# Design review: a minibinder against a Micrococcaceae pyridoxamine 5'-phosphate oxidase family protein

The starting design is a 69-residue minibinder that meets its target, a pyridoxamine 5'-phosphate oxidase family protein from Micrococcaceae, mainly through its first helix. All structures and binding outcomes here are computer predictions, not measurements.

Target sequence: MEKAGKNAVERLGPEACWDLLRSDTVGRLAVVVQRRPDIFPINYVVDGETLVFRSAVGSKFWAGLDVESALEVDGYKPRTQMAWSVVAQGKIRIVLDPLEKKAADTLGLQPWEPGEKNIYMRVIPESITGRLFHTVKPDIWKISEVDRRRSAFE

Starting design: MSDADFAYVLDLLTEKLAANGITASSDATLSVKAEGDRYEFVVDARSGRLRLAFDARTHRARSRVRRYR

This is the structural model for those sequences.
Amino acid sequence: MEKAGKNAVERLGPEACWDLLRSDTVGRLAVVVQRRPDIFPINYVVDGETLVFRSAVGSKFWAGLDVESALEVDGYKPRTQMAWSVVAQGKIRIVLDPLEKKAADTLGLQPWEPGEKNIYMRVIPESITGRLFHTVKPDIWKISEVDRRRSAFE
Amino acid sequence: MSDADFAYVLDLLTEKLAANGITASSDATLSVKAEGDRYEFVVDARSGRLRLAFDARTHRARSRVRRYR
């Protein structure tokens, strides 16, 4: 049987990358805080060619945050045993404008807890890259079920 | 600074930007510096700059605005 896909890794065009981002809701956000990289999961929604999420982080995080960020999202297509990964690199900012906040309220992002107010954040990509590749360990997808039930991996 | 204080300051920044006719749209940046219990928030936008000093111990805030042409 000829292997699906090309000789290891296929690069995805920008439109395919955005389609994949729209098809998912959870990613890994990489940021720099006080010159240190940090990564944490976010529940996001695509809004035009930007990504919006709610943040529960407080003033210590914000005091040291660099605007440069990257969001990685990945998934697995079990029928073809192909994995994909999309990285959006760009700047991150707090949504301060009242009209922008009202628009963000319509995106369907849920607060971390009922009644809790969260700060909206936006990643504005300057580049978007994606890869499609064949995997030998399909078990990687078990993590997605945990994300659906709560905000943290266990 | 507590999360409640931080949210309060963000609301205050929004109010002061609006009162001074400064639009904090997609081009605007927010920087935050902390020194002990004192915080300095700077919003730099195309039409102006808002600087707000907040003391988390006393809950006092002071702001200055500079409009650009």

Along that helix, binder Phe6 and Leu10 cover a largely nonpolar target patch that includes Trp62, Ile94 and Ile119. Binder Asp11 forms a salt bridge with target Lys101, and Thr14 hydrogen-bonds to the backbone of target Leu96. From the binder's strands, Val32 and Val43 reach target Ala63 and Leu96. Each round makes substitutions in the binder, starting from the best design so far.

## Round 1: Ala24 to Leu

Ala24, in a binder loop, grazes target Asp97. Substituting Leu is likely a wash for predicted binding. Leucine lies against target Leu96 and Asp97, but binder Phe6 loses target Gly58, so the gain may be offset. Alanine stays.

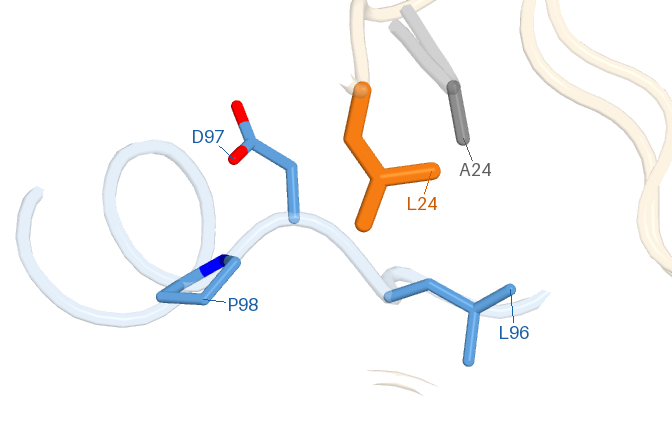
Ala24 to Leu beside Leu96, Asp97 and Pro98, with the old side chain gray, the new one orange and target residues blue. Dashes in these pictures mark polar contacts in a single prediction; the text goes by what most predictions agree on, which may be fewer bonds.

## Round 2: Ser26 to Pro

Ser26, in the same loop, brushes target Arg93. Our model suggests that Pro here does not affect recognition of the target. Its backbone hydrogen-bonds to Arg93 and binder Val32 reaches target Trp62, while the salt bridge to target Lys101 disappears. These changes may cancel, and proline is not kept.

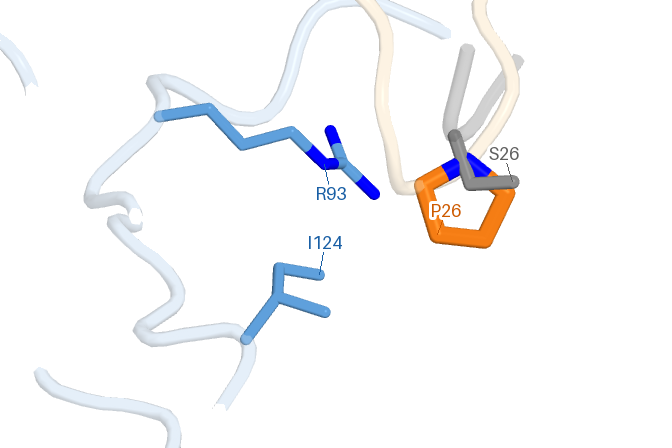
Ser26 to Pro, with target Arg93 and Ile124.

## Round 3: Phe6 to Glu and Leu30 to Ile

Phe6 rests against target Gly58, Ser59, Trp62 and Ile119, while Leu30, in the first strand, just reaches target Ile94. With both substitutions, the complex is expected to be less stable. No reliable placement emerges, and both are dropped. A charge on the nonpolar patch is a plausible cause, though the two effects cannot be separated.

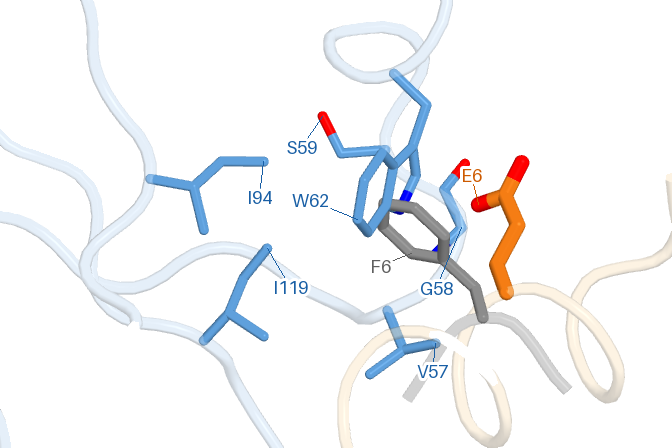
Phe6 to Glu, with target Val57, Gly58, Ser59, Trp62, Ile94 and Ile119.

## Round 4: Leu10 to Met

Leu10 sits against target Ile94 and Ile119. The Met variant is modelled as equivalent to the best design so far. Methionine keeps both contacts, and the binder's Ser26 backbone gains a hydrogen bond to target Arg93. Either nonpolar side chain seems to suit these isoleucines, and leucine remains.

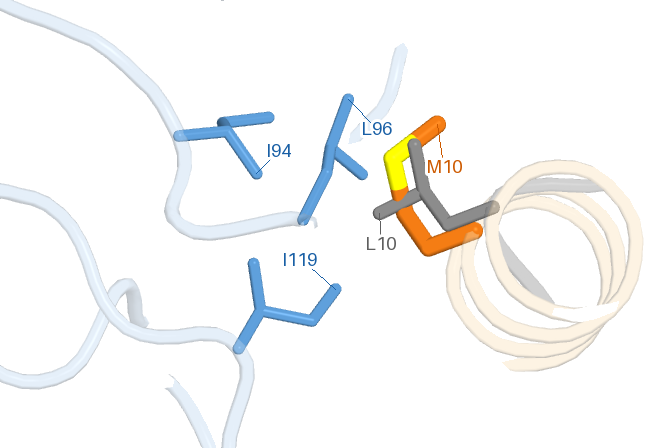
Leu10 to Met, with target Ile94, Leu96 and Ile119.

## Round 5: Phe6 to Met and Tyr39 to Asn

Phe6 covers the patch around target Trp62, and Tyr39, in the second strand, skims target Ser59. The computed binding call for the pair is no change. Met6 retains only Ser59 and Trp62. Asn39 hydrogen-bonds to Ser59, binder Asp3 bonds to the target Gly58 backbone, and binder Val32 meets Trp62. These additions may compensate for the lost ring. Neither substitution is kept.

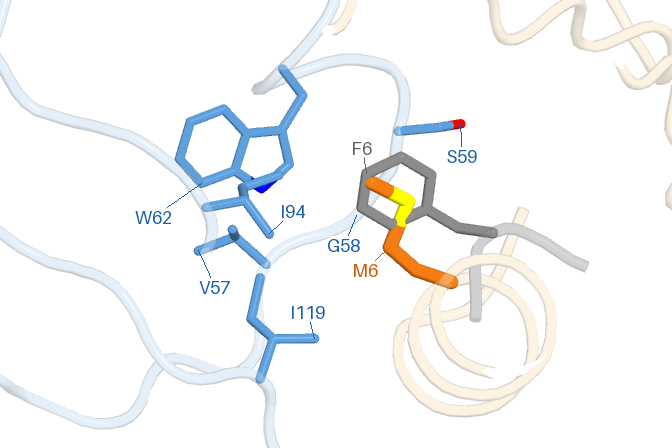
Phe6 to Met, with target Val57, Gly58, Ser59, Trp62, Ile94 and Ile119.

## Round 6: Phe6 to Arg

Arginine replaces the ring that touches target Gly58, Ser59, Trp62 and Ile119. Against the best design so far, predicted binding is weaker. The model cannot place this binder with confidence, perhaps because the patch offers a charged group little in return for shedding water. Phenylalanine stays.

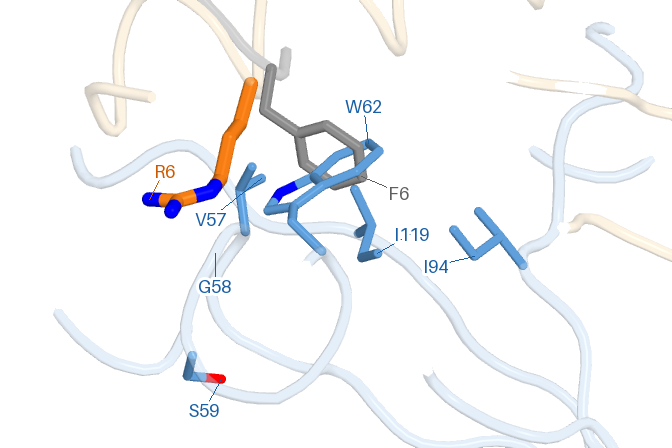
Phe6 to Arg, with target Val57, Gly58, Ser59, Trp62, Ile94 and Ile119.

## Round 7: Thr14 to Leu

Thr14 hydrogen-bonds to the target Leu96 backbone and leans on target Pro98. Substituting Leu is likely a setback for predicted binding. The complex has no dependable arrangement, and the substitution is dropped. Leucine lacks the hydroxyl for that bond, and its bulk may also crowd the site.

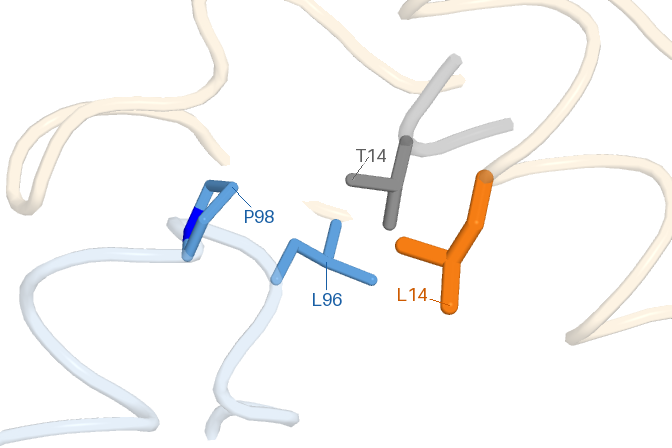
Thr14 to Leu, with target Leu96 and Pro98.

## Round 8: Val43 to Phe

Val43, in the second strand, contacts target Leu96. Our model suggests that Phe here hinders recognition of the target. The binder's position becomes uncertain, possibly because the ring needs more room than this site offers. Valine is retained.

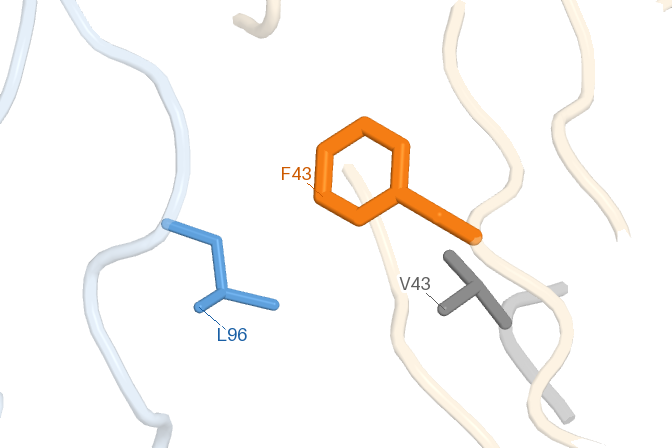
Val43 to Phe, with target Leu96.

## Round 9: Ser31 to Asp

Ser31, in the first strand, has no lasting contact with the target. If the binder acquires Asp here, the complex is expected to be about as stable as before. Aspartate finds no partner either, which may explain the tolerance, although binder Phe6 loses target Gly58 and Ile119. The starting design still stands.

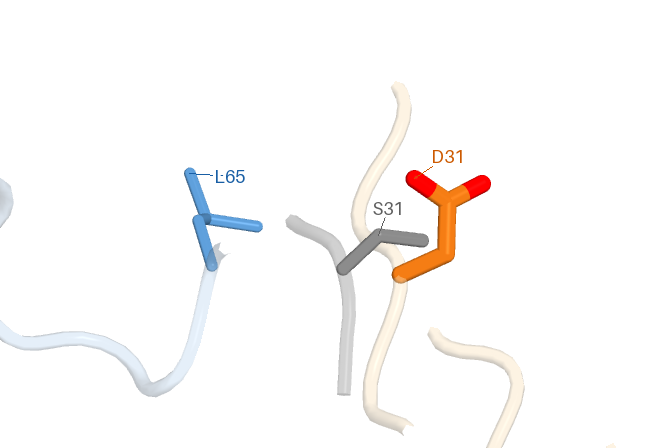
Ser31 to Asp, with target Leu65.

## Round 10: Phe6 to Thr

A small polar side chain replaces the ring beside target Trp62 and Ile119. The Thr variant is modelled as a compromised binder. It settles into no convincing position and is discarded. Threonine is probably too short to cover the patch.

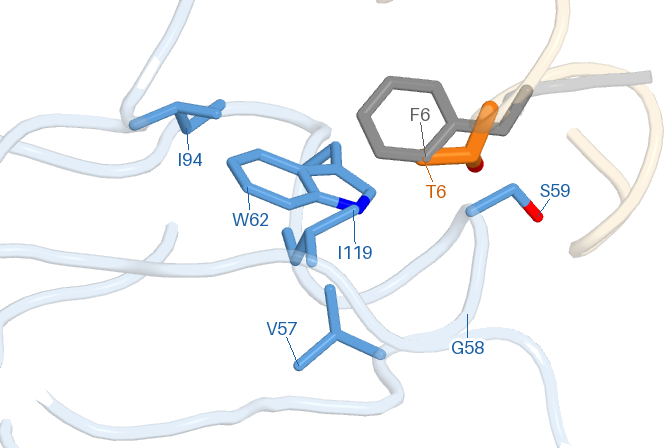
Phe6 to Thr, with target Val57, Gly58, Ser59, Trp62, Ile94 and Ile119.

## Round 11: Ser26 to Tyr

Ser26 makes only glancing contact with target Arg93. The computed binding call for Tyr is a gain. The ring lies against target Thr50, Glu100, Arg122 and Ile124, and its backbone hydrogen-bonds to Arg93. Proline made such a bond without benefit, so the newly covered surface is the likelier cause.

The helix contacts also shift. Binder Ala7 meets target Val57 and Asp11 pairs with target Lys117, while Met1 loses target Ser59 and Phe6 loses Gly58 and Ser59. Tyr26 is carried forward.

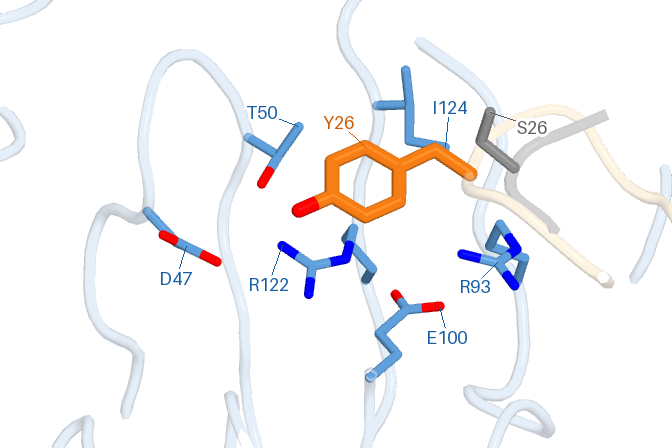
Ser26 to Tyr, with target Asp47, Thr50, Arg93, Glu100, Arg122 and Ile124.

## Round 12: Ser25 to Gly

Ser25, next to the new tyrosine, hydrogen-bonds through its backbone to target Arg93. With Gly, predicted binding is stronger than in the best design so far. The bond persists and binder Val43 loses target Leu96, so contacts do not explain the gain. Glycine may let the loop bend more comfortably, and it is kept.

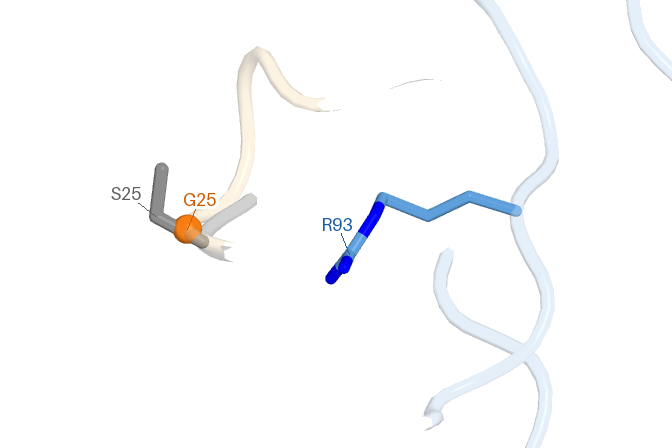
Ser25 to Gly, with target Arg93.

## Round 13: Ser31 to Thr

Ser31 now lightly touches target Asp66. Substituting Thr is likely a setback for predicted binding. Threonine holds no steady contact. Binder Met1 and Phe6 regain target Ser59 and Gly58, respectively, but Phe6 loses Val57, Thr14 loses a hydrogen bond to target Lys101, and Leu30 loses target Leu65. This scattered exchange offers no clear cause, and serine stays.

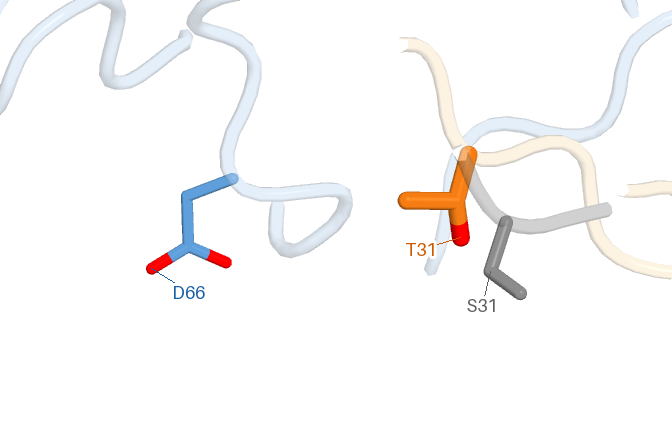
Ser31 to Thr, with target Asp66.

## Round 14: Ser31 to Tyr

A large aromatic replaces the same serine at the fringe of target Asp66. Our model suggests that Tyr here hinders recognition of the target. The ring finds no consistent partner and other contacts hold, leaving the loss unexplained. It is not adopted.

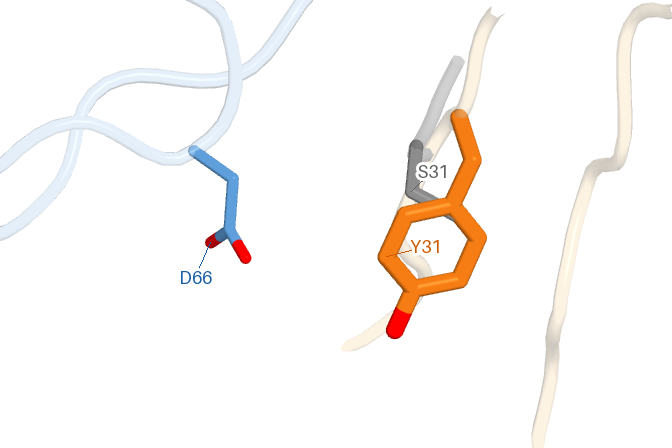
Ser31 to Tyr, with target Asp66.

## Round 15: Thr14 to Ser and Ala28 to Ser

Thr14 hydrogen-bonds to target Lys101 and the Leu96 backbone and touches Pro98, while Ala28, in the loop, grazes target Arg93. With both substitutions, the complex is expected to be more stable. Ser14 keeps both bonds but releases Pro98, and Ser28 adds a hydrogen bond to Arg93. Small hydroxyl groups appear to suit both sites, though neither substitution can be credited alone. Both are carried forward.

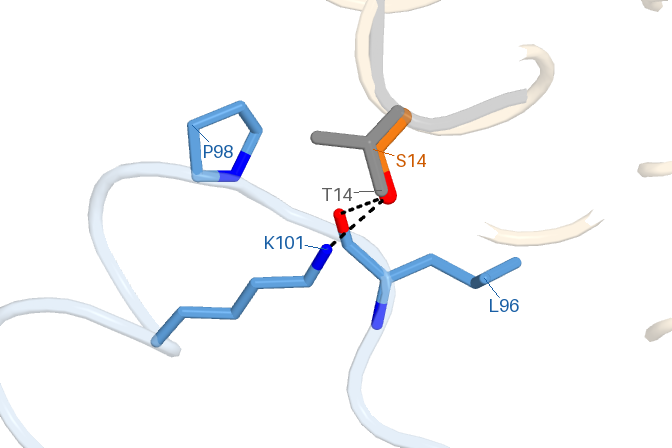
Thr14 to Ser, with target Leu96, Pro98 and Lys101.

## Round 16: Ile22 to His

Ile22, in the loop, has only marginal contact with target Asp97. The His variant is modelled as a severely compromised binder and is dropped. Histidine is just as marginal, and binder Tyr26 even regains target Glu100, so contacts do not account for the loss. Isoleucine may support the binder's own fold.

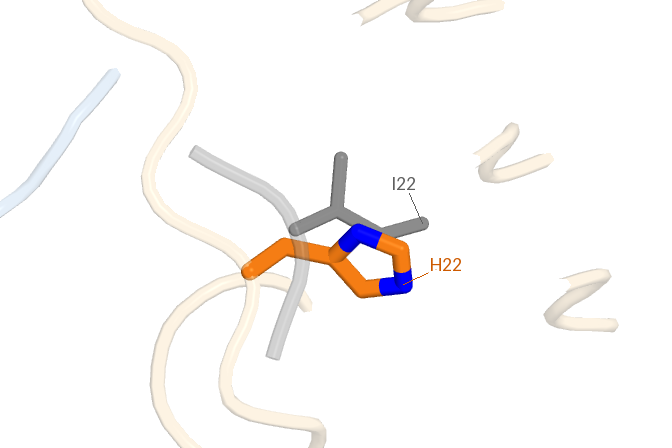
Ile22 to His, with no target residue close enough to be drawn.

## Round 17: Ser14 to Asp

Ser14 hydrogen-bonds to target Lys101 and the Leu96 backbone. The computed binding call for Asp is a large loss. No trustworthy complex emerges, despite the nearby positive lysine. Like leucine, charged aspartate cannot donate a side-chain hydrogen bond, and it may repel a backbone carbonyl. Serine stays.

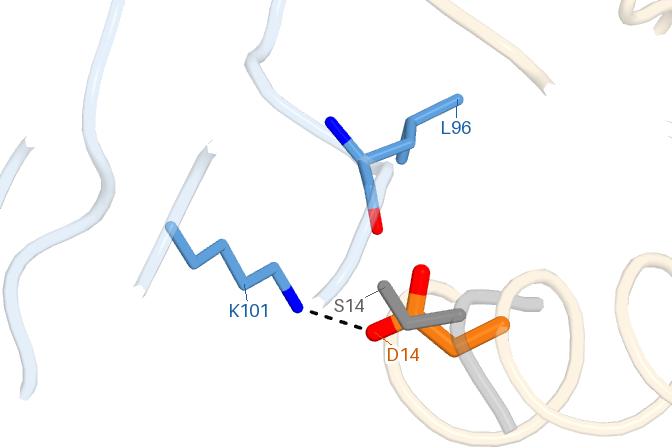
Ser14 to Asp, with target Leu96 and Lys101.

## Round 18: Phe6 to Arg

In the current design, Phe6 rests against target Val57, Trp62 and Ile94. With Arg, predicted binding is weaker than in the best design so far. This time the binder can be placed: arginine keeps Val57 and Trp62 but misses Ile94. Binder Leu10 gains Trp62, and the Leu30 backbone bonds to target Asp66. These apparently cannot replace the ring's nonpolar coverage, so phenylalanine stays.

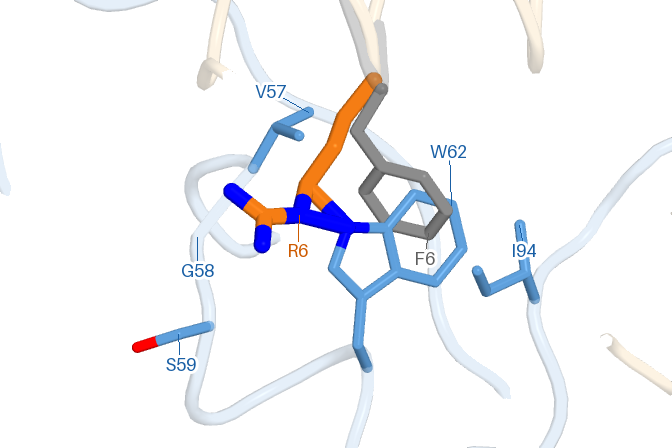
Phe6 to Arg, with target Val57, Gly58, Ser59, Trp62 and Ile94.

## Round 19: Ala7 to Ile

Ala7, in the first helix, only just reaches target Lys117. Substituting Ile is likely an improvement in predicted binding. Isoleucine lies against Lys117, probably along its nonpolar stem, and this seems to outweigh the loss of binder Asp11's salt bridge to that lysine. Ile7 is kept.

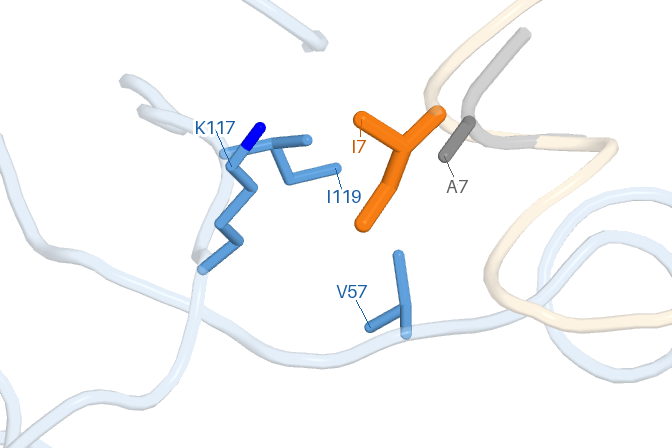
Ala7 to Ile, with target Val57, Lys117 and Ile119.

## The final design

The best design overall combines Ile7, Ser14, Gly25, Tyr26 and Ser28. It is predicted to bind far better than the start, with a confidently modelled interface.

Final design: MSDADFIYVLDLLSEKLAANGITAGYDSTLSVKAEGDRYEFVVDARSGRLRLAFDARTHRARSRVRRYR

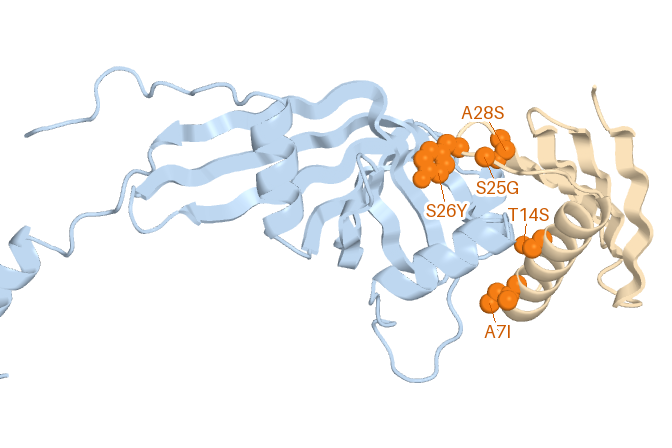
The whole final complex, with the target pale blue, the binder pale orange and side chains that differ from the start as orange spheres.

## What this target wants from a binder

The predictions favor a helix with a nonpolar face: Phe6 over target Val57, Trp62 and Ile94, Leu or Met at position 10 against Ile94 and Ile119, and Ile7 along Lys117. Further along, they favor a small hydroxyl at position 14, bonding to the target's Leu96 backbone and Lys101, which also pairs with binder Asp11.

In the loop, they favor Gly25 and an aromatic Tyr26 against target Thr50, Arg122 and Ile124. Target Arg93 is held by the backbone at binder positions 24 and 25 and by Ser28, whose separate value is untested. Binder Leu17, Leu30 and Val43 add nonpolar contact around target Leu96, and Leu30 also engages Trp62.

The predictions disfavor charged or small polar residues at position 6, Leu or Asp at 14, His at 22, Thr or Tyr at 31, and Phe at 43. Even positions with little target contact, such as 22 and 31, can carry a predicted cost when changed.